The target is antibiotic biosynthesis monooxygenase from Nitrososphaerota.

Target sequence: MFVAIVEIVLKDEKKDDFKTWITDSNKTLSKFDGFVSRRLLESRDGGNRIMVEFKDMESFQKMHSSPEHSKFASEIGQFMAQPPQRNFFQVVAE

Starting minibinder sequence: SLTDELWAFSEREGIPIGAVAKRLKEMVVEGVRSGRIPERNLEALLEEIILAHDRIEQAITRRIFAVKREEERQ

In silico complex, binder last:
């Protein structure tokens, strides 16, 4: 499995709108071959992360290079107080 | 760097960076199938493309936030 973890800081007034945006955009994202999940996480101290899972690197790259991704990338900034930070991982144990 | 090359090509040709990354991936897969690129290199080359694409998206995002911050100061 190929994993992206996105560290985000949401504008306080946009938090509920962002939850809706994630739910709605997941409907489109879930149609990509190899999609496993995308989940919005909240830590006990209120921090947020997005965890995205694909079956492999190639399927992730197809989504990442798509016009659908470009559209979502252009929309996501309105919810953010600062630039998101993204890191990539492979699952090495389950 | 691959990041610099992809950025320059995207800007020069007016092609969205996502489309450039997609085409580069397709060229790598085609090169493996044709025997021009060893199969063992496929995963490493795809990873380089993903990282380069992500670096460019992060650079664009930082520029957008910098513009917003400047507008708020006016």
């Amino acid at each position: 499995m190929f994993v992206a973890i996105v560290e985000i800081v949401l504008k306080d007034e946009k938090k509920d709108d962002f939850k809706t945006w994630i739910t709605d955009s997941n409907k489109t994202l879930s149609k990509f071959d190899g999609f496993v999940s995308r989940r919005l996480l909240e830590s006990r101290d209120g921090g947020n992360r997005i965890m995205v899972e694909f079956k492999d690197m190639e399927s992730f790259q197809k989504m990442h290079s798509s016009p659908e991704h470009s559209k979502f990338a252009s929309e996501i900034g309105q919810f953010m107080a600062q630039p998101p930070q993204r890191n990539f991982f492979q699952v090495v144990a389950e | 760097s691959l990041t610099d090359e992809l950025w320059a090509f995207s800007e020069r040709e007016g092609i969205p960076i996502g489309a450039v990354a997609k085409r580069l991936k397709e060229m790598v897969v085609e090169g493996v199938r044709s025997g021009r690129i060893p199969e063992r290199n496929l995963e490493a080359l795809l990873e380089e493309i993903i990282l380069a694409h992500d670096r460019i998206e992060q650079a664009i995002t930082r520029r957008i936030f910098a513009v917003k911050r400047e507008e708020e100061r006016q």

All structures and binding changes described here are computed predictions, unconfirmed by experiment.

Problem: Binder Asp54 forms a salt bridge with target Arg86 and rests against Phe88, while binder Arg62 grazes target Pro83. Classify predicted binding after Asp54Ser and Arg62Ala as increased, decreased or unchanged.

Solution: Greatly decreased, with no reliable bound structure. Losing the salt bridge is a likely cause, though either mutation could contribute. The start remains the working design.

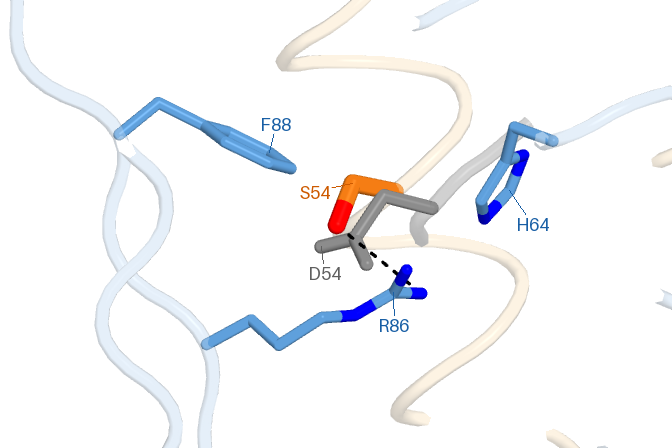
Asp54Ser, with the old side chain gray, the new one orange, and target His64, Arg86 and Phe88 blue. Only one of the repeated predictions is pictured each time, with dashes for its possible hydrogen bonds; the description keeps to bonds found in a majority of the models.

Problem: In the binder's second helix, Gly18 and Lys22 brush target Ser65, and the lysine also reaches target Gln61. Does binding survive Gly18Gln and Lys22Thr intact?

Solution: No, it is predicted to weaken sharply, and the binder's placement becomes uncertain. Such light contacts explain little, although glutamine may need room that glycine does not.

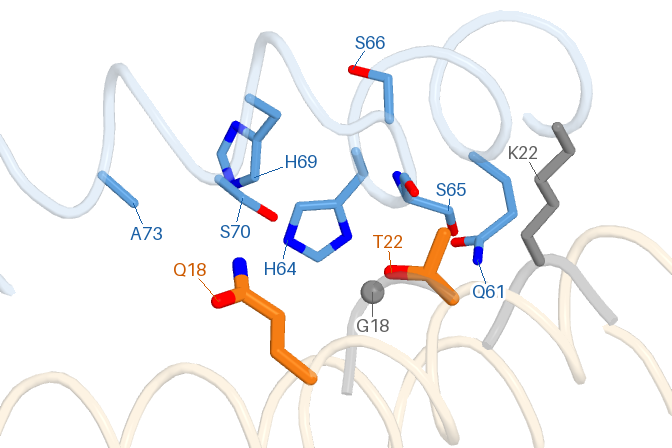
Gly18Gln and Lys22Thr, overlaid on the earlier design's pose, near target Gln61, Ser65 and His69.

Problem: In the binder's third helix, Ile50 nestles among target Phe2, Met57, Phe60, Gln61 and Phe88, and binder His53 hydrogen-bonds to target His64. Can you tell whether Ile50Val with His53Glu improves affinity?

Solution: No, predicted affinity drops, and the new contacts are unclear. Valine may underfill the largely hydrophobic pocket, or glutamate may be a poor substitute for the histidine ring.

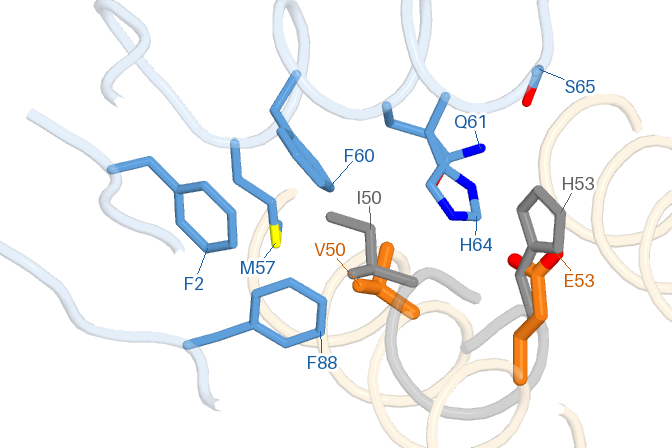
Ile50Val and His53Glu beside target Met57, Phe60, His64 and Phe88.

Problem: Binder Glu57 hydrogen-bonds to target His64 and His69 and pairs with Arg86. State how Glu57Gln, together with Ile50Val in the pocket, alters the interaction.

Solution: The modelled interaction is greatly diminished, with no dependable pose. This design shares Ile50Val with the previous one but fares worse, hinting that the charge facing target Arg86 matters.

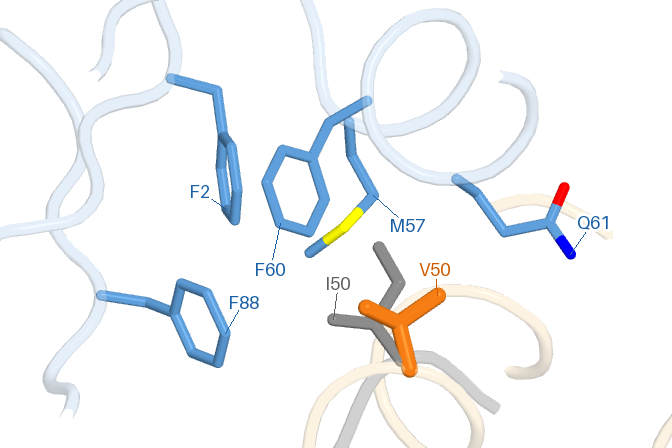
Ile50Val among target Phe2, Met57, Phe60, Gln61 and Phe88.

Problem: Binder Lys25, in the second helix, lies against target Gln61 and near Lys62. Classify the effect of Lys25Gly on binding.

Solution: Predicted binding is greatly increased, and this becomes the working design. Gly25 only skims target Gln61, but binder Ala21 gains a backbone hydrogen bond to that residue. Binder Val29 and Glu43 now meet target Glu58 and Met57 respectively, while binder Glu57 loses its bond to target His64. Removing bulk and the repulsion between two lysines probably lets the helix settle closer.

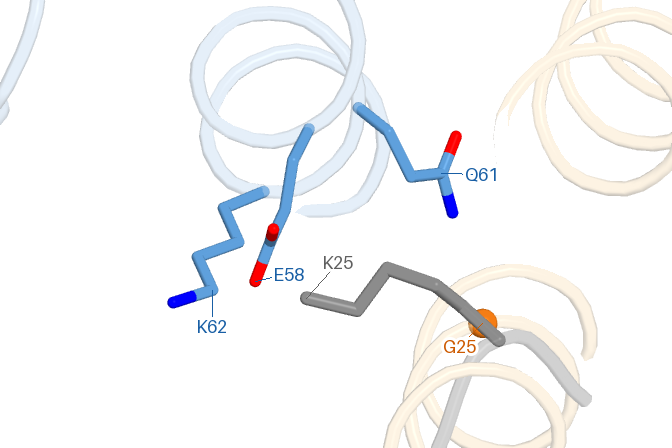
Lys25Gly facing target Glu58, Gln61 and Lys62.

Problem: Binder Glu47 leans on target Met57, which also lines the pocket holding binder Ile50. Does binding survive Glu47Asp and Ile50Met intact?

Solution: No, computed binding weakens severely, and no convincing complex emerges. Aspartate may fall short of target Met57, or flexible methionine may fit less snugly than branched isoleucine.

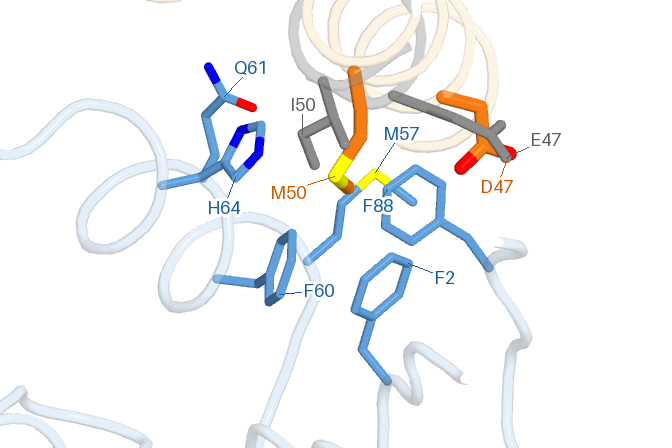
Glu47Asp and Ile50Met near target Phe2, Met57, Phe60 and Phe88.

Problem: Binder Gln58 hydrogen-bonds to target Gln85 and the backbone of Pro84. Would you expect Gln58Tyr to improve affinity?

Solution: No, predicted affinity falls steeply, leaving the pose unresolved. A rigid aromatic ring probably cannot reproduce the bonds made by glutamine's amide.

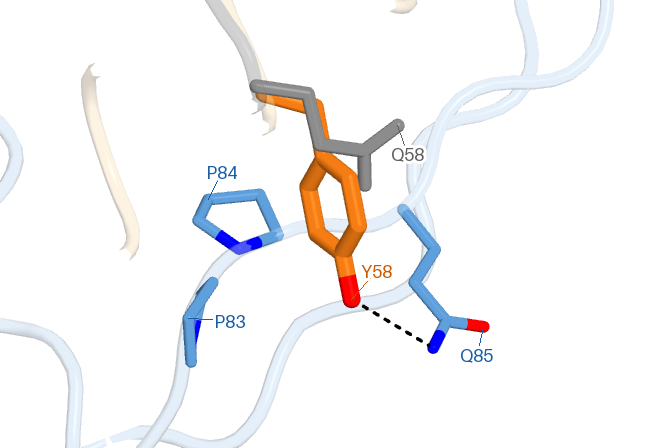
Gln58Tyr beside target Pro83, Pro84 and Gln85.

Problem: Binder Ile50 occupies the hydrophobic pocket, and binder Arg69 lightly touches target loop residues Ala81 and Gln82. State how Ile50Tyr with Arg69Tyr alters the interaction.

Solution: The predicted interaction is much diminished, with no trustworthy structure. Tyrosine may overfill the pocket, but this design cannot separate the two mutations.

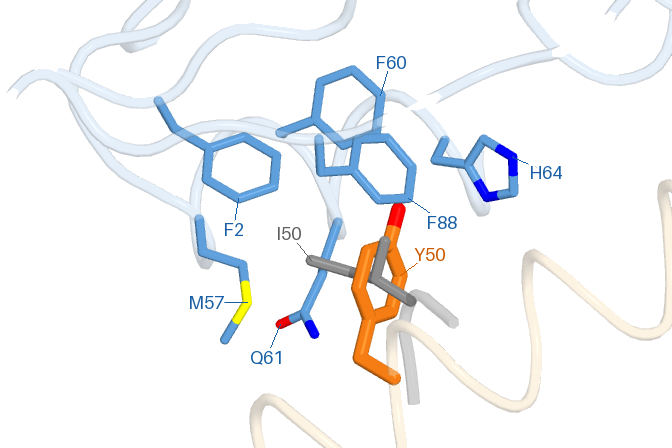
Ile50Tyr among target Phe2, Met57, Phe60 and Phe88.

Problem: Binder Ile50 contacts the target's cluster of phenylalanines. Classify the effect of Ile50Ser alone on binding.

Solution: Predicted binding is greatly decreased, and the binder finds no clear placement. Small, polar serine probably leaves the nonpolar pocket unfilled.

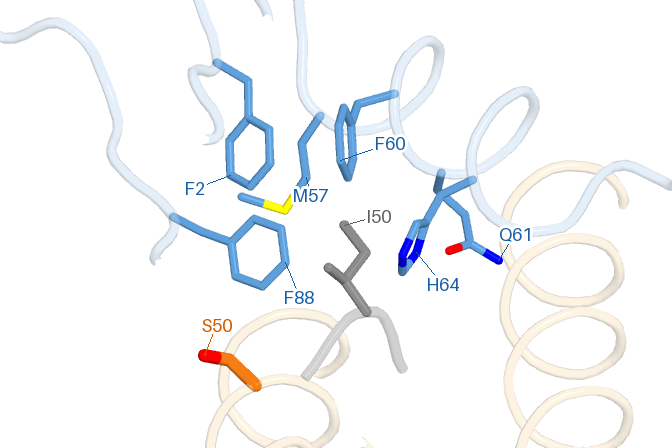
Ile50Ser, overlaid on the earlier design's pose, near target Phe2, Phe60 and Phe88.

Problem: In the working design, binder His53 rests against target His64 and Ser65. Does binding survive His53Phe intact?

Solution: No, it is expected to weaken greatly, and the new contacts cannot be assigned. Phenylalanine keeps a ring but is larger and lacks histidine's nitrogens, which may suit this polar patch.

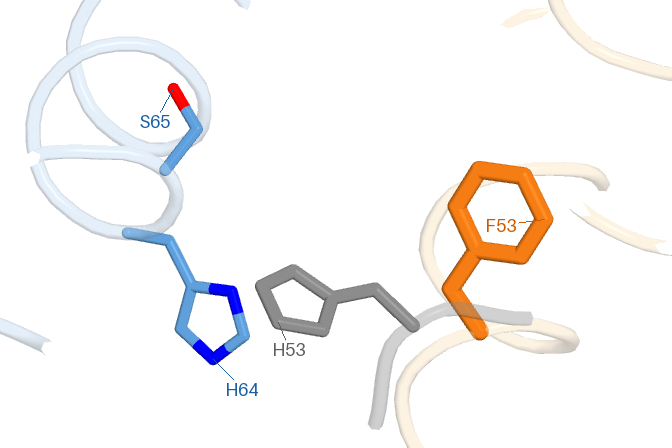
His53Phe beside target His64 and Ser65.

Problem: Binder Ile50 sits against target Met57, Gln61 and the pocket's aromatic rings. Can you tell whether Ile50Tyr by itself improves affinity?

Solution: No, computed affinity drops sharply, again without a credible pose. The mutation is therefore harmful even without Arg69Tyr, plausibly because the ring and its hydroxyl do not fit.

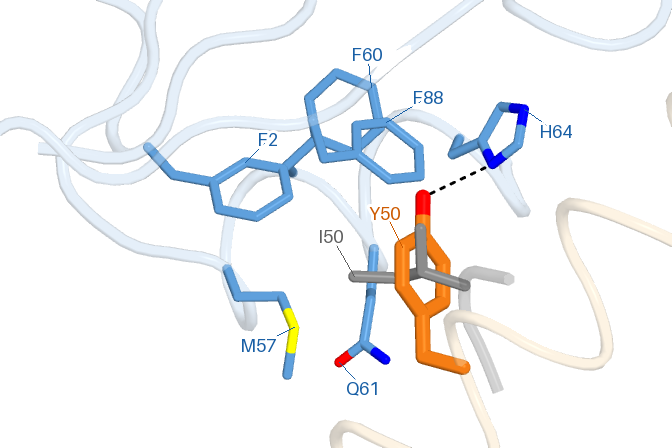
Ile50Tyr with target Met57, Phe60, Gln61 and His64.

Problem: Binder Gly25 makes only slight contact with target Gln61. State how Gly25Tyr alters the interaction.

Solution: The modelled interaction is greatly diminished. Tyr25 hydrogen-bonds to target Glu58 and lies against Gln61 and Lys62, and binder Glu57 regains its bond to target His64. However, binder Ala21 loses its backbone bond to target Gln61, and binder Val29 and Asp54 lose their packing against target Glu58 and Arg86 respectively. Since neutral tyrosine and charged lysine both trail glycine, bulk here probably holds the helix away.

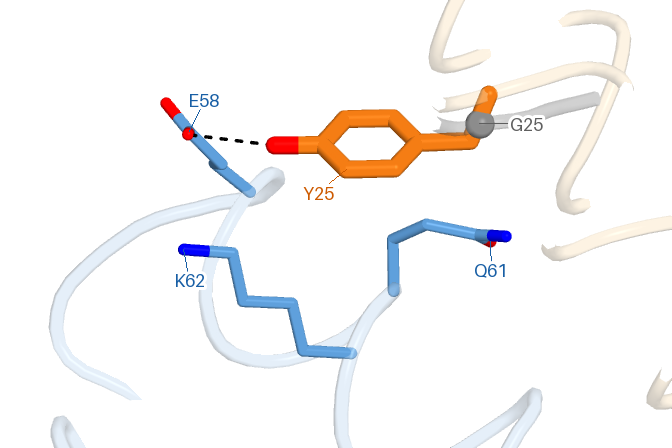
Gly25Tyr facing target Glu58, Gln61 and Lys62.

Problem: Binder Lys22 rests on target Ser65, while binder Asp54 pairs with target Arg86 and touches Phe88. Classify the effect of Lys22Leu with Asp54Glu on binding.

Solution: Predicted binding is essentially unchanged, so neither mutation is kept. Leu22 grazes target Gln61, Lys62 and Ser65. Glu54 retains the salt bridge and packing and adds a hydrogen bond to target His64, while binder Arg62 loses one to target Gln85. Either acid seems able to serve at position 54.

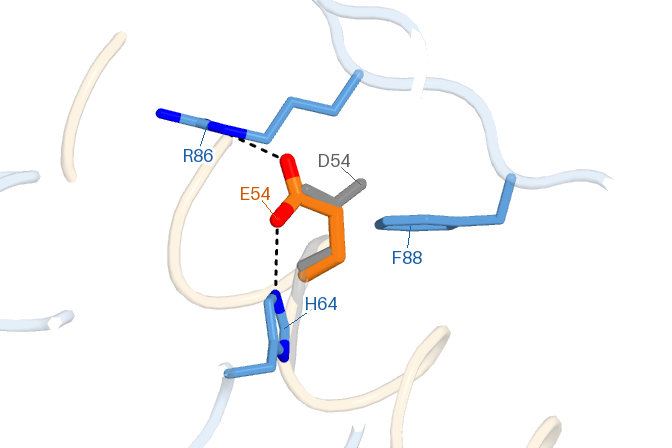
Asp54Glu near target His64, Arg86 and Phe88.

Problem: Binder Lys22 contacts target Ser65, and binder Glu43, early in the third helix, contacts target Met57. Does binding survive Lys22Ala and Glu43Asn intact?

Solution: Yes, and it is predicted to improve, so both mutations join Lys25Gly in the working design. Ala22 just reaches target Gln61 and Ser65, and Asn43 still lies against target Met57. Trimming another lysine may ease the second helix's approach, but the contacts offer no clear explanation and neither mutation can be credited alone.

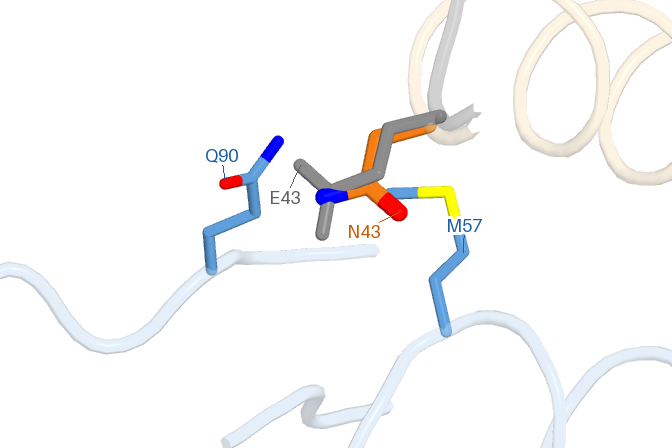
Glu43Asn beside target Met57 and Gln90.

Problem: Binder Leu42 has no consistent contact with the target. Would you expect Leu42Arg to improve affinity?

Solution: No, predicted affinity is about steady, and the working design keeps leucine. Arg42 brushes target Glu58, which loses its salt bridge with binder Arg33. The two arginines may simply compete for one acid.

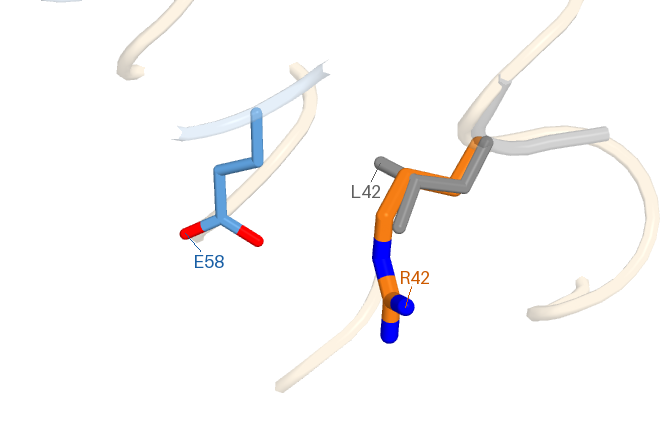
Leu42Arg near target Glu58.

Problem: Binder Ile49 makes glancing contact with target Gln61. State how Ile49Glu alters the interaction.

Solution: The computed interaction is much diminished, with no well-defined pose. So slight a contact does not explain the loss; perhaps the new charge disturbs packing between the binder's own helices.

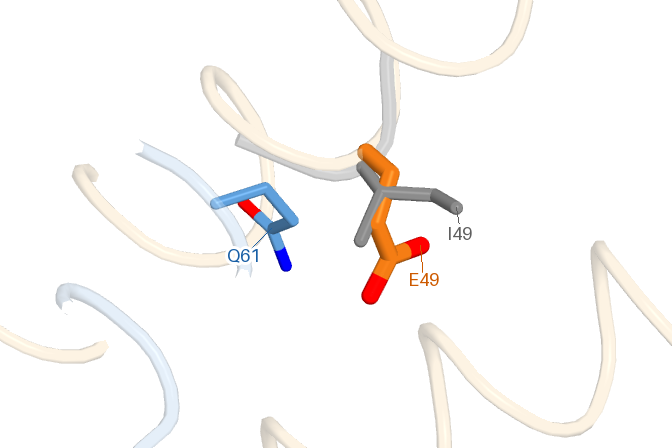
Ile49Glu beside target Gln61.

The best design overall carries Lys22Ala, Lys25Gly and Glu43Asn, and is predicted to bind far better than the start.

Final sequence: SLTDELWAFSEREGIPIGAVAARLGEMVVEGVRSGRIPERNLNALLEEIILAHDRIEQAITRRIFAVKREEERQ

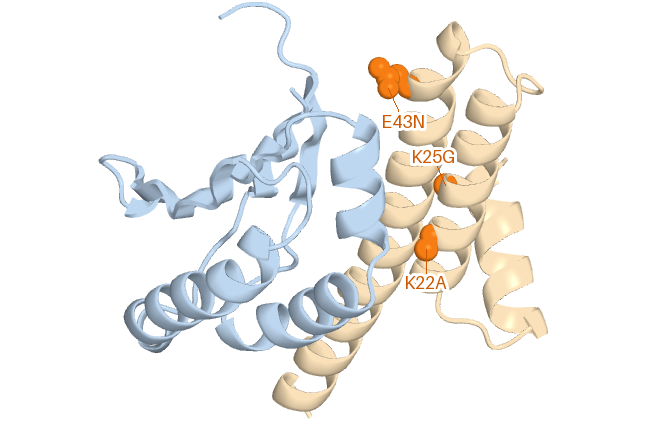
The final complex, with the target pale blue, the binder pale orange and side chains that differ from the start as orange spheres.

The predictions favor a binder anchored by its third helix, with Ile50 in the pocket formed by target Phe2, Met57, Phe60, Gln61 and Phe88. Serine and tyrosine each fare badly there, while valine and methionine appear only in double mutants, all of which lose ground. Around this anchor, the favored polar groups are binder His53 against target His64 and Ser65, an acid at position 54 facing target Arg86, probably another at 57, and binder Gln58 beside target Pro84 and Gln85.

In the final model, binder Asn43, Leu46 and Glu47 also cover target Met57, and binder Leu51 meets target Phe88. Binder Thr61, Arg62, Phe65 and Arg69 engage the target loop from Met80 to Pro83.

On the binder's second helix, the predictions favor glycine at 25 and possibly small residues at 18 and 22. This appears to leave binder Ala21 within reach of target Gln61, and binder Val29 and Arg33 within reach of target Glu58. They argue against bulk at binder position 25, a negative charge at 49, and swapping the polar side chains at 53 and 58 for larger aromatic ones.